Q: We start from two sequences, both numbered sequentially from the first residue shown, so the nanobody numbers follow no antibody scheme. The target is a GIY-YIG domain-containing protein from Archaeoglobales, possibly one domain of it.
Target: MVKGRSYILVLKLDRESIVEVGALGKIVFKPGYYLYVGSAKVGVSRICRHFRREKKLKWHIDYLSVVAEPLHAYLFHREECDVAAMLAERFECIPRFGCSDCLCRSHLFYSAKLPTFHAPILRPEDCR
Starting nanobody: EVQLVESGGGLVQAGGSLRLSCVASGITISNLFLAWYRQPPGNERDWVATIFNEQIFYADSVKGRFTVSRDNAKNTLYLQMNSLEPEDTATYYCWDFNNNIWGQGTLVTVSS
Where does the nanobody sit?

A: It covers a mostly greasy patch of the target, Val44, Leu75, Pro120, Ile121 and Leu122, bordered by polar and charged residues: Arg5, His77, His118, Arg123 and Asp126. The nanobody's Phe33 (CDR1) packs in the greasy part. From CDR2, Phe52 reaches Leu122 and Asp126, while Phe57 covers Ile121 and Arg123. From CDR3, Phe97 lies among Arg5, Ala40, Gly43, Val44, Ile47 and Leu75. Framework residues Tyr37, Asp46 and Trp47 meet His77, His118, Ala119 and Pro120. Structures and binding effects alike are computed, judged from modelled complexes and how good their interfaces look, not measured. The starting design is the first incumbent.

Q: Take p.Phe52Arg + p.Trp95His. Phe52 touches the target's Leu122 and Asp126, and Trp95, in CDR3, packs on His77. What happens?

A: Predicted affinity falls sharply, so the starting design remains the incumbent. Arg52 does form a salt bridge with Asp126, but it also sits close to Arg123, which carries the same charge. His95 makes only faint contact with Arg5. The whole pose shifts, and Tyr37 loses both His77 and Pro120. Repulsion from Arg123 may contribute, though the pair can't be separated.

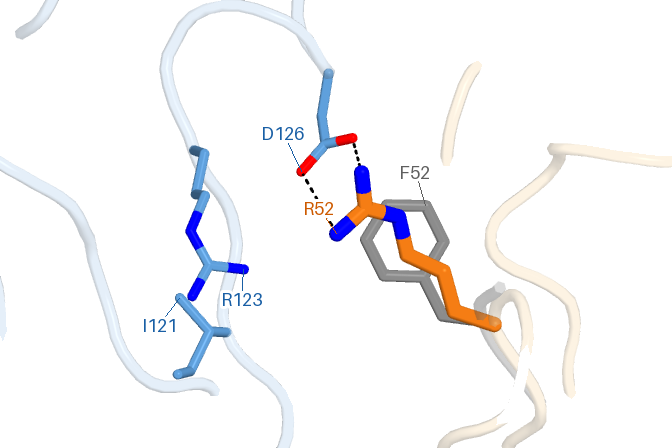
Close-up of p.Phe52Arg, old side chain gray and new one orange, with target residues Ile121, Arg123 and Asp126 in blue, the old binder laid onto the new pose. The close-ups each come from a single predicted structure, whose polar contacts are dashed; the description keeps to bonds found in a majority of the models.

Q: Next, p.Gln55Asn on the starting design. Gln55, in CDR2, hydrogen-bonds to the target's Arg123 and packs against Asp126. Does a shorter amide matter?

A: Hardly: the design is expected to bind about as well as the incumbent, which stays in place. Asn55 hydrogen-bonds to both Arg123 and Asp126 and still packs against the latter. The likely reason is that the two side chains carry the same polar group.

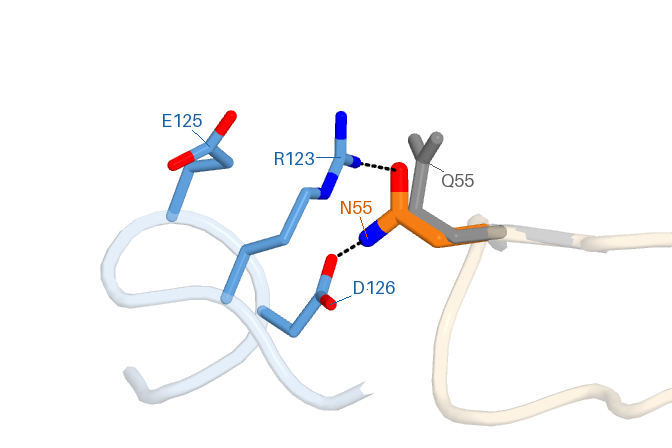
Close-up of p.Gln55Asn with target residues Arg123, Glu125 and Asp126.

Q: Now two CDR3 mutations on that same incumbent, p.Phe97His + p.Asn100Arg. Phe97 packs among Arg5, Ala40, Gly43, Val44, Ile47 and Leu75, and its backbone hydrogen-bonds to Arg5. Asn100 packs on Arg5.

A: This design is expected to be a far weaker binder, and the incumbent holds. The model finds no pose it trusts, so there are no new contacts to interpret. Histidine is more polar than phenylalanine and may suit the greasy surroundings less well, while Arg100 would bring a positive charge towards Arg5. Either could be to blame.

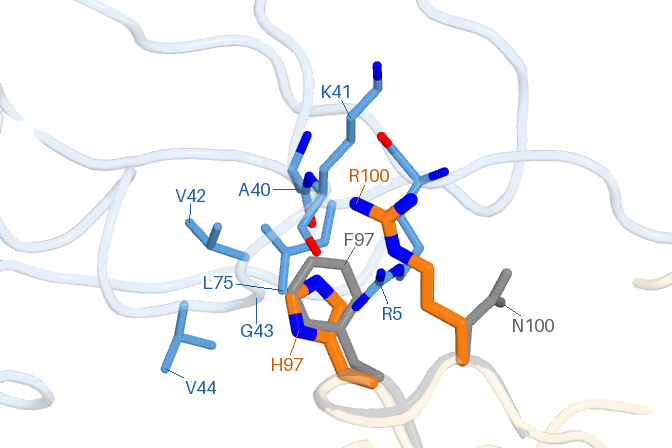
Close-up of p.Phe97His + p.Asn100Arg, the variant laid onto the earlier design's pose, with target residues Arg5, Ala40, Lys41, Val42, Gly43, Val44 and Leu75.

Q: What about p.Trp95Thr alone, still on the starting design? Trp95 packs on the target's His77.

A: It is predicted to impair binding, so nothing is carried forward. Thr95 only grazes His77. Tyr37 now hydrogen-bonds to that histidine and Phe97 packs on it, but Tyr37 lets go of Pro120, Trp47 of His118 and Phe97 of Gly43. The loss of a large aromatic surface is a plausible cause.

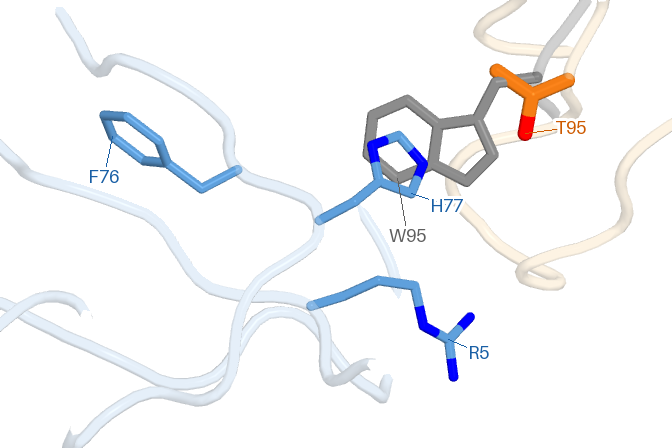
Close-up of p.Trp95Thr with target residues Arg5, Phe76 and His77.

Q: Then p.Phe33Tyr + p.Asn100Thr on the same incumbent. Phe33 packs on Val44, Leu75, Pro120 and Leu122; Asn100 rests on Arg5.

A: No real change in predicted affinity, and the incumbent stays. Tyr33 keeps all four of those contacts and adds a hydrogen bond to the backbone of Ile121. Thr100 hydrogen-bonds to Arg5, and Trp95 picks up Phe76, while Thr50 loses Pro120. Tyrosine keeps the aromatic ring, which may be why the swap is tolerated; the contacts don't show why the added bonds bring no benefit.

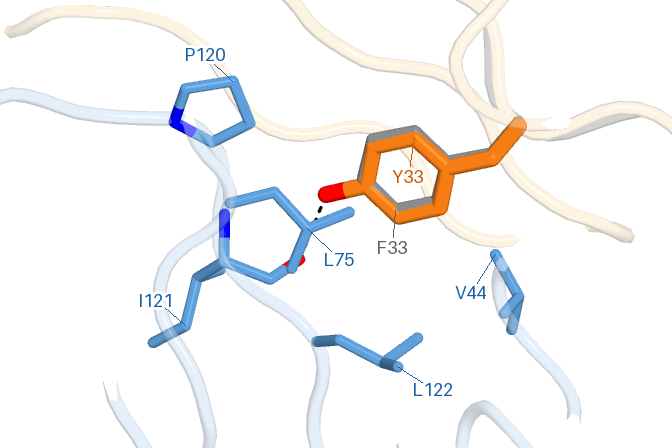
Close-up of p.Phe33Tyr with target residues Val44, Leu75, Pro120, Ile121 and Leu122.

Q: Consider p.Phe57Leu + p.Asn100Asp, again on the starting design. Phe57 covers Ile121 and Arg123, and Asn100 packs on Arg5.

A: The pair is predicted to impair binding badly, and the incumbent is unchanged. Leu57 keeps Ile121 but loses Arg123. Asp100 stays on Arg5 and gains a hydrogen bond to His77. Nearby, Gln55 trades its hydrogen bond to Arg123 for one to Asp126. Losing the aromatic ring beside Arg123 may hurt, but the share of each mutation is unknown.

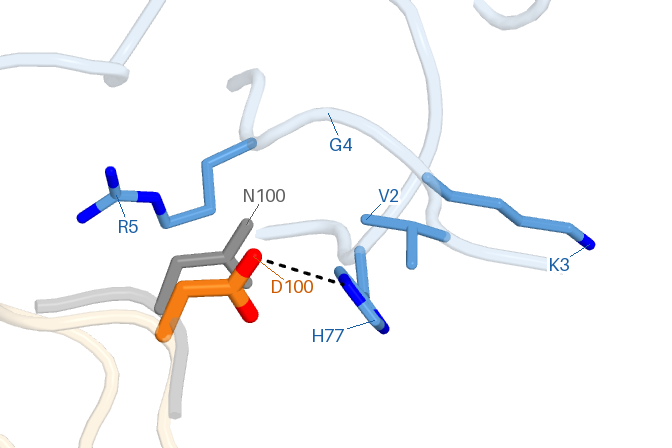
Close-up of p.Asn100Asp with target residues Val2, Lys3, Gly4, Arg5 and His77.

Q: Position 52 again, this time alone: p.Phe52Leu on the starting design. The phenylalanine packs on Leu122 and Asp126. Is leucine greasy enough?

A: It is expected to be a weaker binder, so Phe52 is kept. Leu52 still packs on Leu122 but no longer on Asp126. Further off, Tyr37 loses Pro120, Asp46 loses its packing on His118, and Trp47 loses its backbone hydrogen bond to His118. Leucine is smaller and has no ring, so it probably fills the space less well.

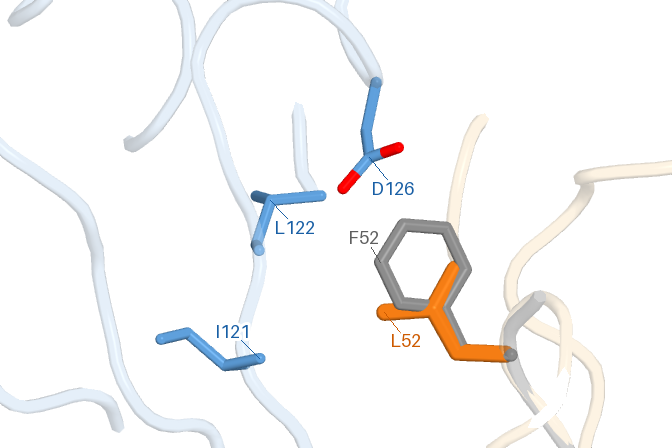
Close-up of p.Phe52Leu, the old binder laid onto the new pose, with target residues Ile121, Leu122 and Asp126.

Q: And p.Phe52Asn, with the same Leu122 and Asp126 contacts at stake?

A: Predicted affinity falls here too, and the starting design is still the incumbent. Asn52 makes only slight contact with Leu122 and Asp126, Asp46 loses its packing on His118, and Gln55 loses its hydrogen bond to Arg123. A small polar side chain likely gives Leu122 little to pack against.

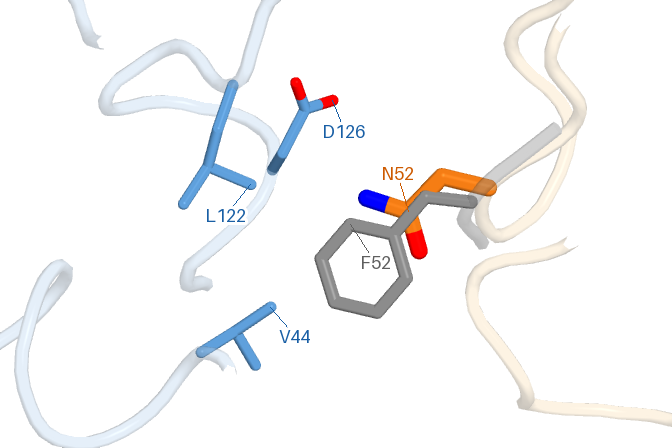
Close-up of p.Phe52Asn with target residues Val44, Leu122 and Asp126.

Q: Back to CDR3 with p.Phe97Leu + p.Asn100Ile, both greasy replacements. Phe97 has its six target neighbours and its backbone bond to Arg5; Asn100 packs on Arg5.

A: Binding is predicted to suffer heavily, and the incumbent stands. Once more no trustworthy pose emerges, so the new contacts are unknown. Leucine is greasy but lacks the aromatic ring, and isoleucine gives up asparagine's polarity next to Arg5. Either loss might matter.

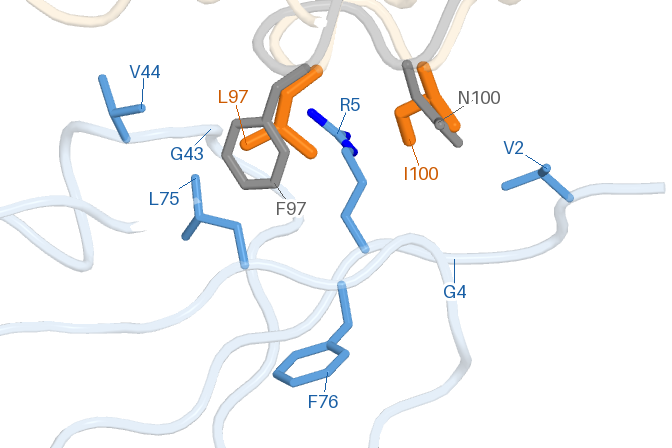
Close-up of p.Phe97Leu + p.Asn100Ile, the variant laid onto the earlier design's pose, with target residues Val2, Arg5, Gly4, Gly43, Val44, Leu75 and Phe76.

Q: Now p.Phe57Tyr + p.Asn99Ser on the starting design. Phe57 packs on Ile121 and Arg123; Asn99, in CDR3, makes only marginal contact with Arg5.

A: This design is predicted to improve binding and becomes the new incumbent, carrying both mutations. Tyr57 keeps Ile121 and Arg123, and adds packing and a hydrogen bond to Asp126. Ser99 remains marginal. Asn98 gains a hydrogen bond to the backbone of Val44, while Gln55 loses Arg123. A ring that also offers a hydroxyl suits this mixed greasy and charged spot, though Ser99 may contribute.

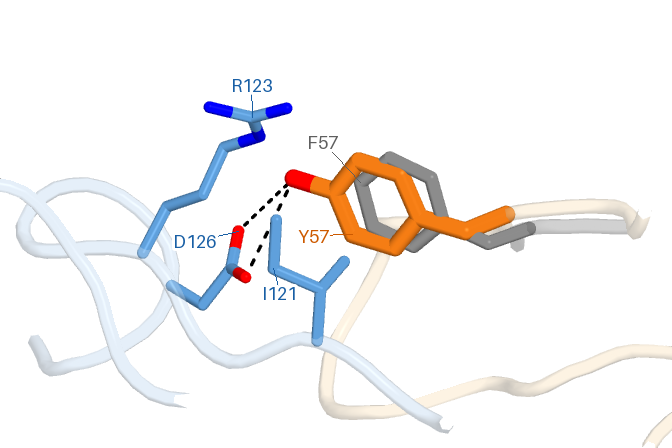
Close-up of p.Phe57Tyr with target residues Ile121, Arg123 and Asp126.

Q: On this new incumbent, try p.Phe97Val + p.Asn98Tyr. Phe97 packs as before. Asn98 bonds to Arg5 through its backbone and to the backbone of Val44 through its side chain.

A: It is expected to be a much weaker binder, and the incumbent with Tyr57 and Ser99 remains. The model settles on no reliable pose. Valine is much smaller than phenylalanine and may leave space unfilled, while Tyr98 is far bulkier than asparagine. The two effects can't be told apart.

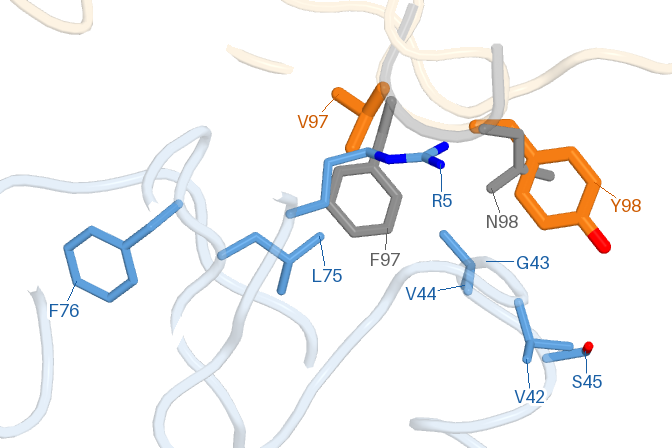
Close-up of p.Phe97Val + p.Asn98Tyr, the variant laid onto the earlier design's pose, with target residues Arg5, Val42, Gly43, Val44, Ser45, Leu75 and Phe76.

Q: What does p.Tyr57Asn do to the incumbent? Tyr57 packs on Ile121, Arg123 and Asp126 and hydrogen-bonds to Asp126.

A: Predicted affinity falls, and Tyr57 is retained. Asn57 still packs on Ile121 and hydrogen-bonds to Arg123, but its contact with Asp126 is gone. One polar bond apparently doesn't make up for the lost aromatic surface.

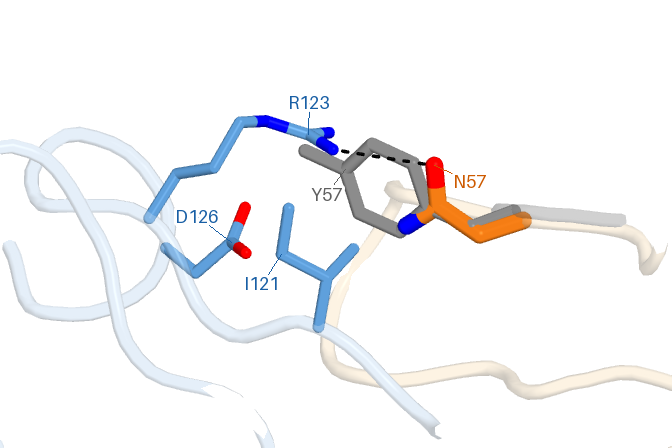
Close-up of p.Tyr57Asn with target residues Ile121, Arg123 and Asp126.

Q: Next, p.Ala59Asn + p.Phe97Asp on the same incumbent. Ala59, at the end of CDR2, just reaches His118; Phe97 keeps its broad packing.

A: The pair is predicted to impair binding severely, so the incumbent stays. No confident complex is modelled and no contacts can be read. A charged aspartate among Val44, Ile47 and Leu75 is a likely problem, although Asn59 can't be cleared.

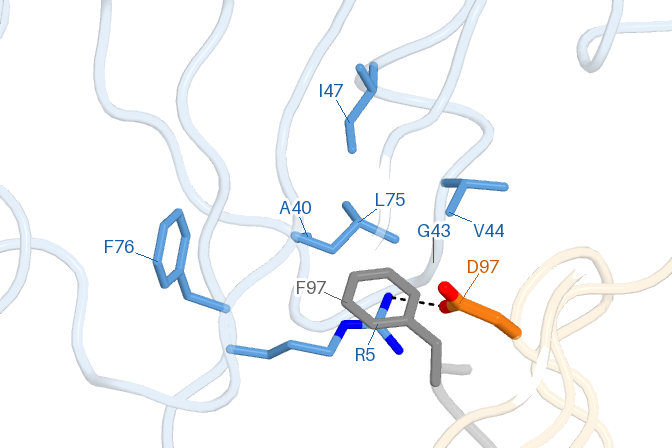
Close-up of p.Phe97Asp with target residues Arg5, Ala40, Gly43, Val44, Ile47, Leu75 and Phe76.

Q: Then p.Gln55Asn + p.Asn98Asp. In this incumbent Gln55 only packs on Asp126, while Asn98 bonds to Arg5 through its backbone and to the Val44 backbone through its side chain.

A: This one is expected to be a stronger binder, and both mutations enter the incumbent. Asn55 packs on Asp126 and now hydrogen-bonds to it. Asp98 keeps the bond to the Val44 backbone and packs on Gly43, though its backbone bond to Arg5 is no longer seen. A negative charge near Arg5 may help; how the gain divides between the two is open.

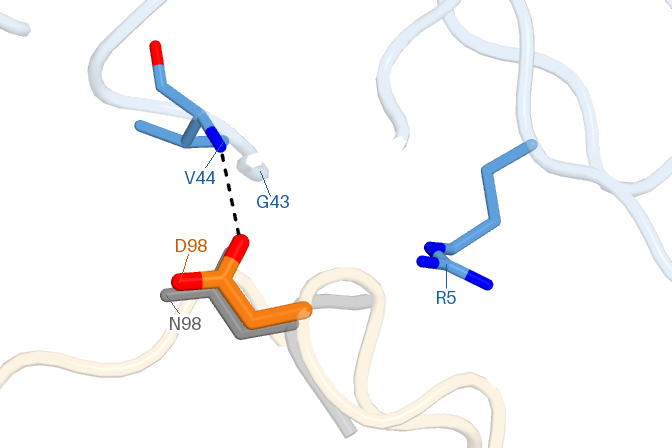
Close-up of p.Asn98Asp with target residues Arg5, Gly43 and Val44.

Q: With that incumbent, p.Phe52Tyr + p.Asn100Tyr. Phe52 now packs on Val44, Leu122 and Asp126; Asn100 hydrogen-bonds to the Lys3 backbone and packs on Arg5.

A: Predicted affinity drops a great deal, and the incumbent is kept. Yet Tyr52 holds all three contacts, and Tyr100 packs on Val2, Gly4 and Arg5 and hydrogen-bonds to the Arg5 backbone. Asp98 loses Gly43. These contacts don't account for so large a drop; crowding by the bulkier Tyr100 is only a possibility.

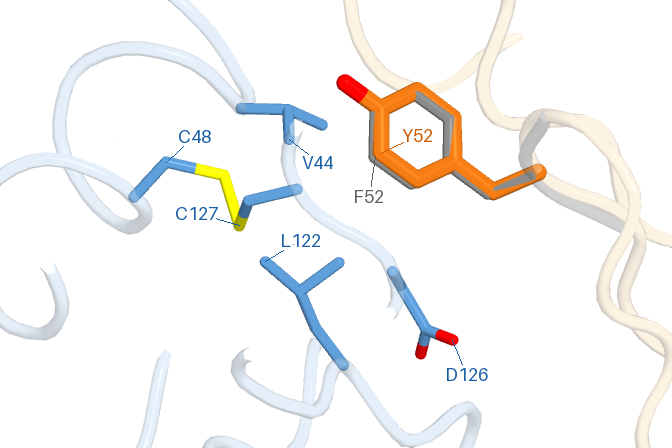
Close-up of p.Phe52Tyr with target residues Val44, Cys48, Leu122, Asp126 and Cys127.

Q: And p.Phe52Leu + p.Phe97Tyr on the same incumbent? Phe52 has the three contacts just named; Phe97 still has its six neighbours and its backbone bond to Arg5.

A: The design is predicted to bind less well, so both phenylalanines stay. Leu52 keeps Asp126 but loses Val44 and Leu122. Tyr97 holds all its packing and hydrogen-bonds to the Ser6 backbone, but the backbone bond to Arg5 disappears. The smaller Leu52 is a reasonable suspect, since that mutation alone is also predicted to weaken the starting design; Tyr97 is untested by itself.

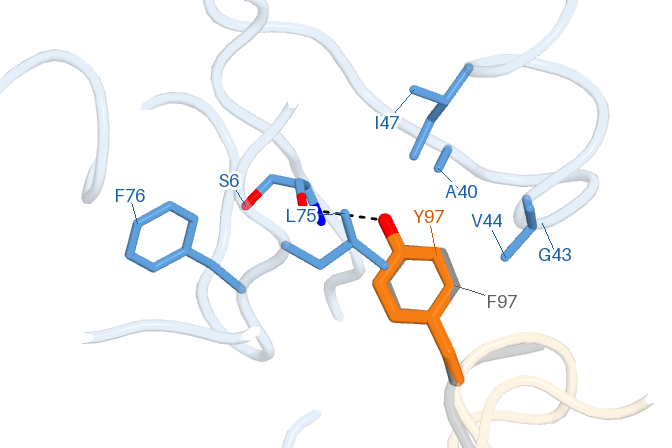
Close-up of p.Phe97Tyr with target residues Ser6, Ala40, Gly43, Val44, Ile47, Leu75 and Phe76.

Q: Finally, p.Trp95Thr returns, now on the incumbent with Asn55, Tyr57, Asp98 and Ser99. Here Trp95 packs on Phe76 and His77. Same answer as before?

A: No: this time it is predicted to improve binding, and it joins the incumbent. Thr95 again only skims His77, but Phe97 packs on that histidine and Asn100 hydrogen-bonds to it. In exchange, Tyr37 loses Pro120, Trp47 its backbone bond to His118, and Phe97 its contact with Gly43. The smaller threonine may make room for those neighbours, but the contacts don't settle why the surrounding mutations reverse the result.

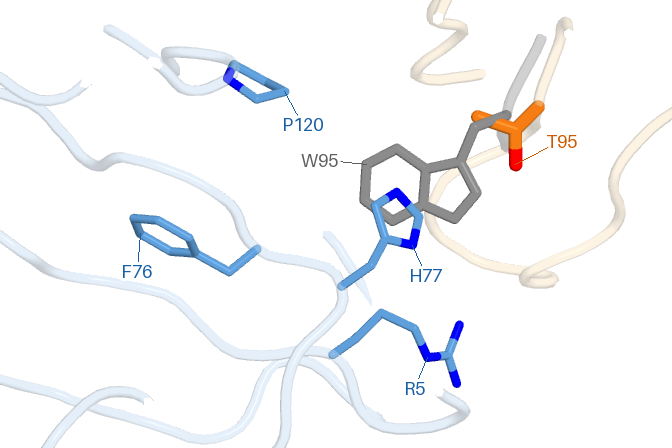
Close-up of p.Trp95Thr with target residues Arg5, Phe76, His77 and Pro120.

Q: Which design is best overall, then?

A: The last incumbent, which is predicted to bind far better than the starting design. It carries p.Gln55Asn + p.Phe57Tyr + p.Trp95Thr + p.Asn98Asp + p.Asn99Ser.
Final nanobody: EVQLVESGGGLVQAGGSLRLSCVASGITISNLFLAWYRQPPGNERDWVATIFNENIYYADSVKGRFTVSRDNAKNTLYLQMNSLEPEDTATYYCTDFDSNIWGQGTLVTVSS

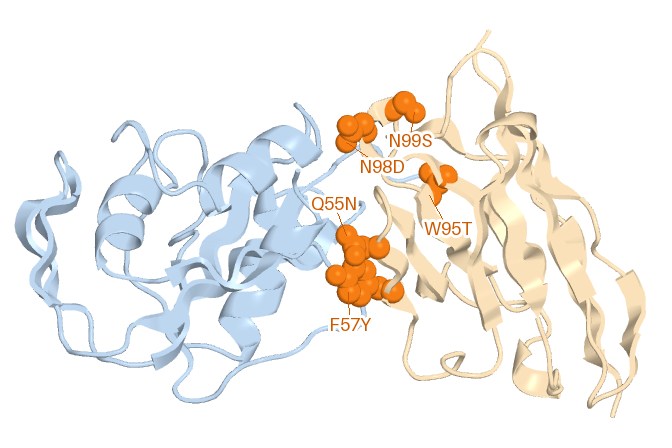
The whole final complex, target pale blue and binder pale orange, with the side chains that differ from the start as orange spheres.

Q: So what does this target want from a binder?

A: The predictions favor aromatic side chains over the greasy patch. Phe52 is the best-supported case: leucine and asparagine each weaken it alone, and arginine and tyrosine appear only in losing pairs. Phe97 looks just as important, since every design that replaces it does worse, but always alongside another mutation. At 33, phenylalanine works and tyrosine seems tolerated.

At 57, tyrosine is favored, packing on Ile121 and Arg123 while bonding to Asp126; asparagine there is worse. At 55, a short amide suits Asp126, and is at least harmless by itself. Aspartate at 98, near Arg5 and the Val44 backbone, appears in a winning pair, so its own share is unproven. Asn100 is best left alone: threonine is tolerated in a pair, while arginine, aspartate, isoleucine and tyrosine all occur in losing ones. Position 95 depends on context, with threonine favored only after the other changes. Tyr37, Asp46 and Trp47 support the edge around His77, His118 and Pro120 and are never varied here.

What to avoid, on these predictions, is shrinking Phe52, putting polar or charged groups in place of the central aromatics, or adding positive charge beside Arg5 or Arg123, though that last warning rests on paired mutations alone.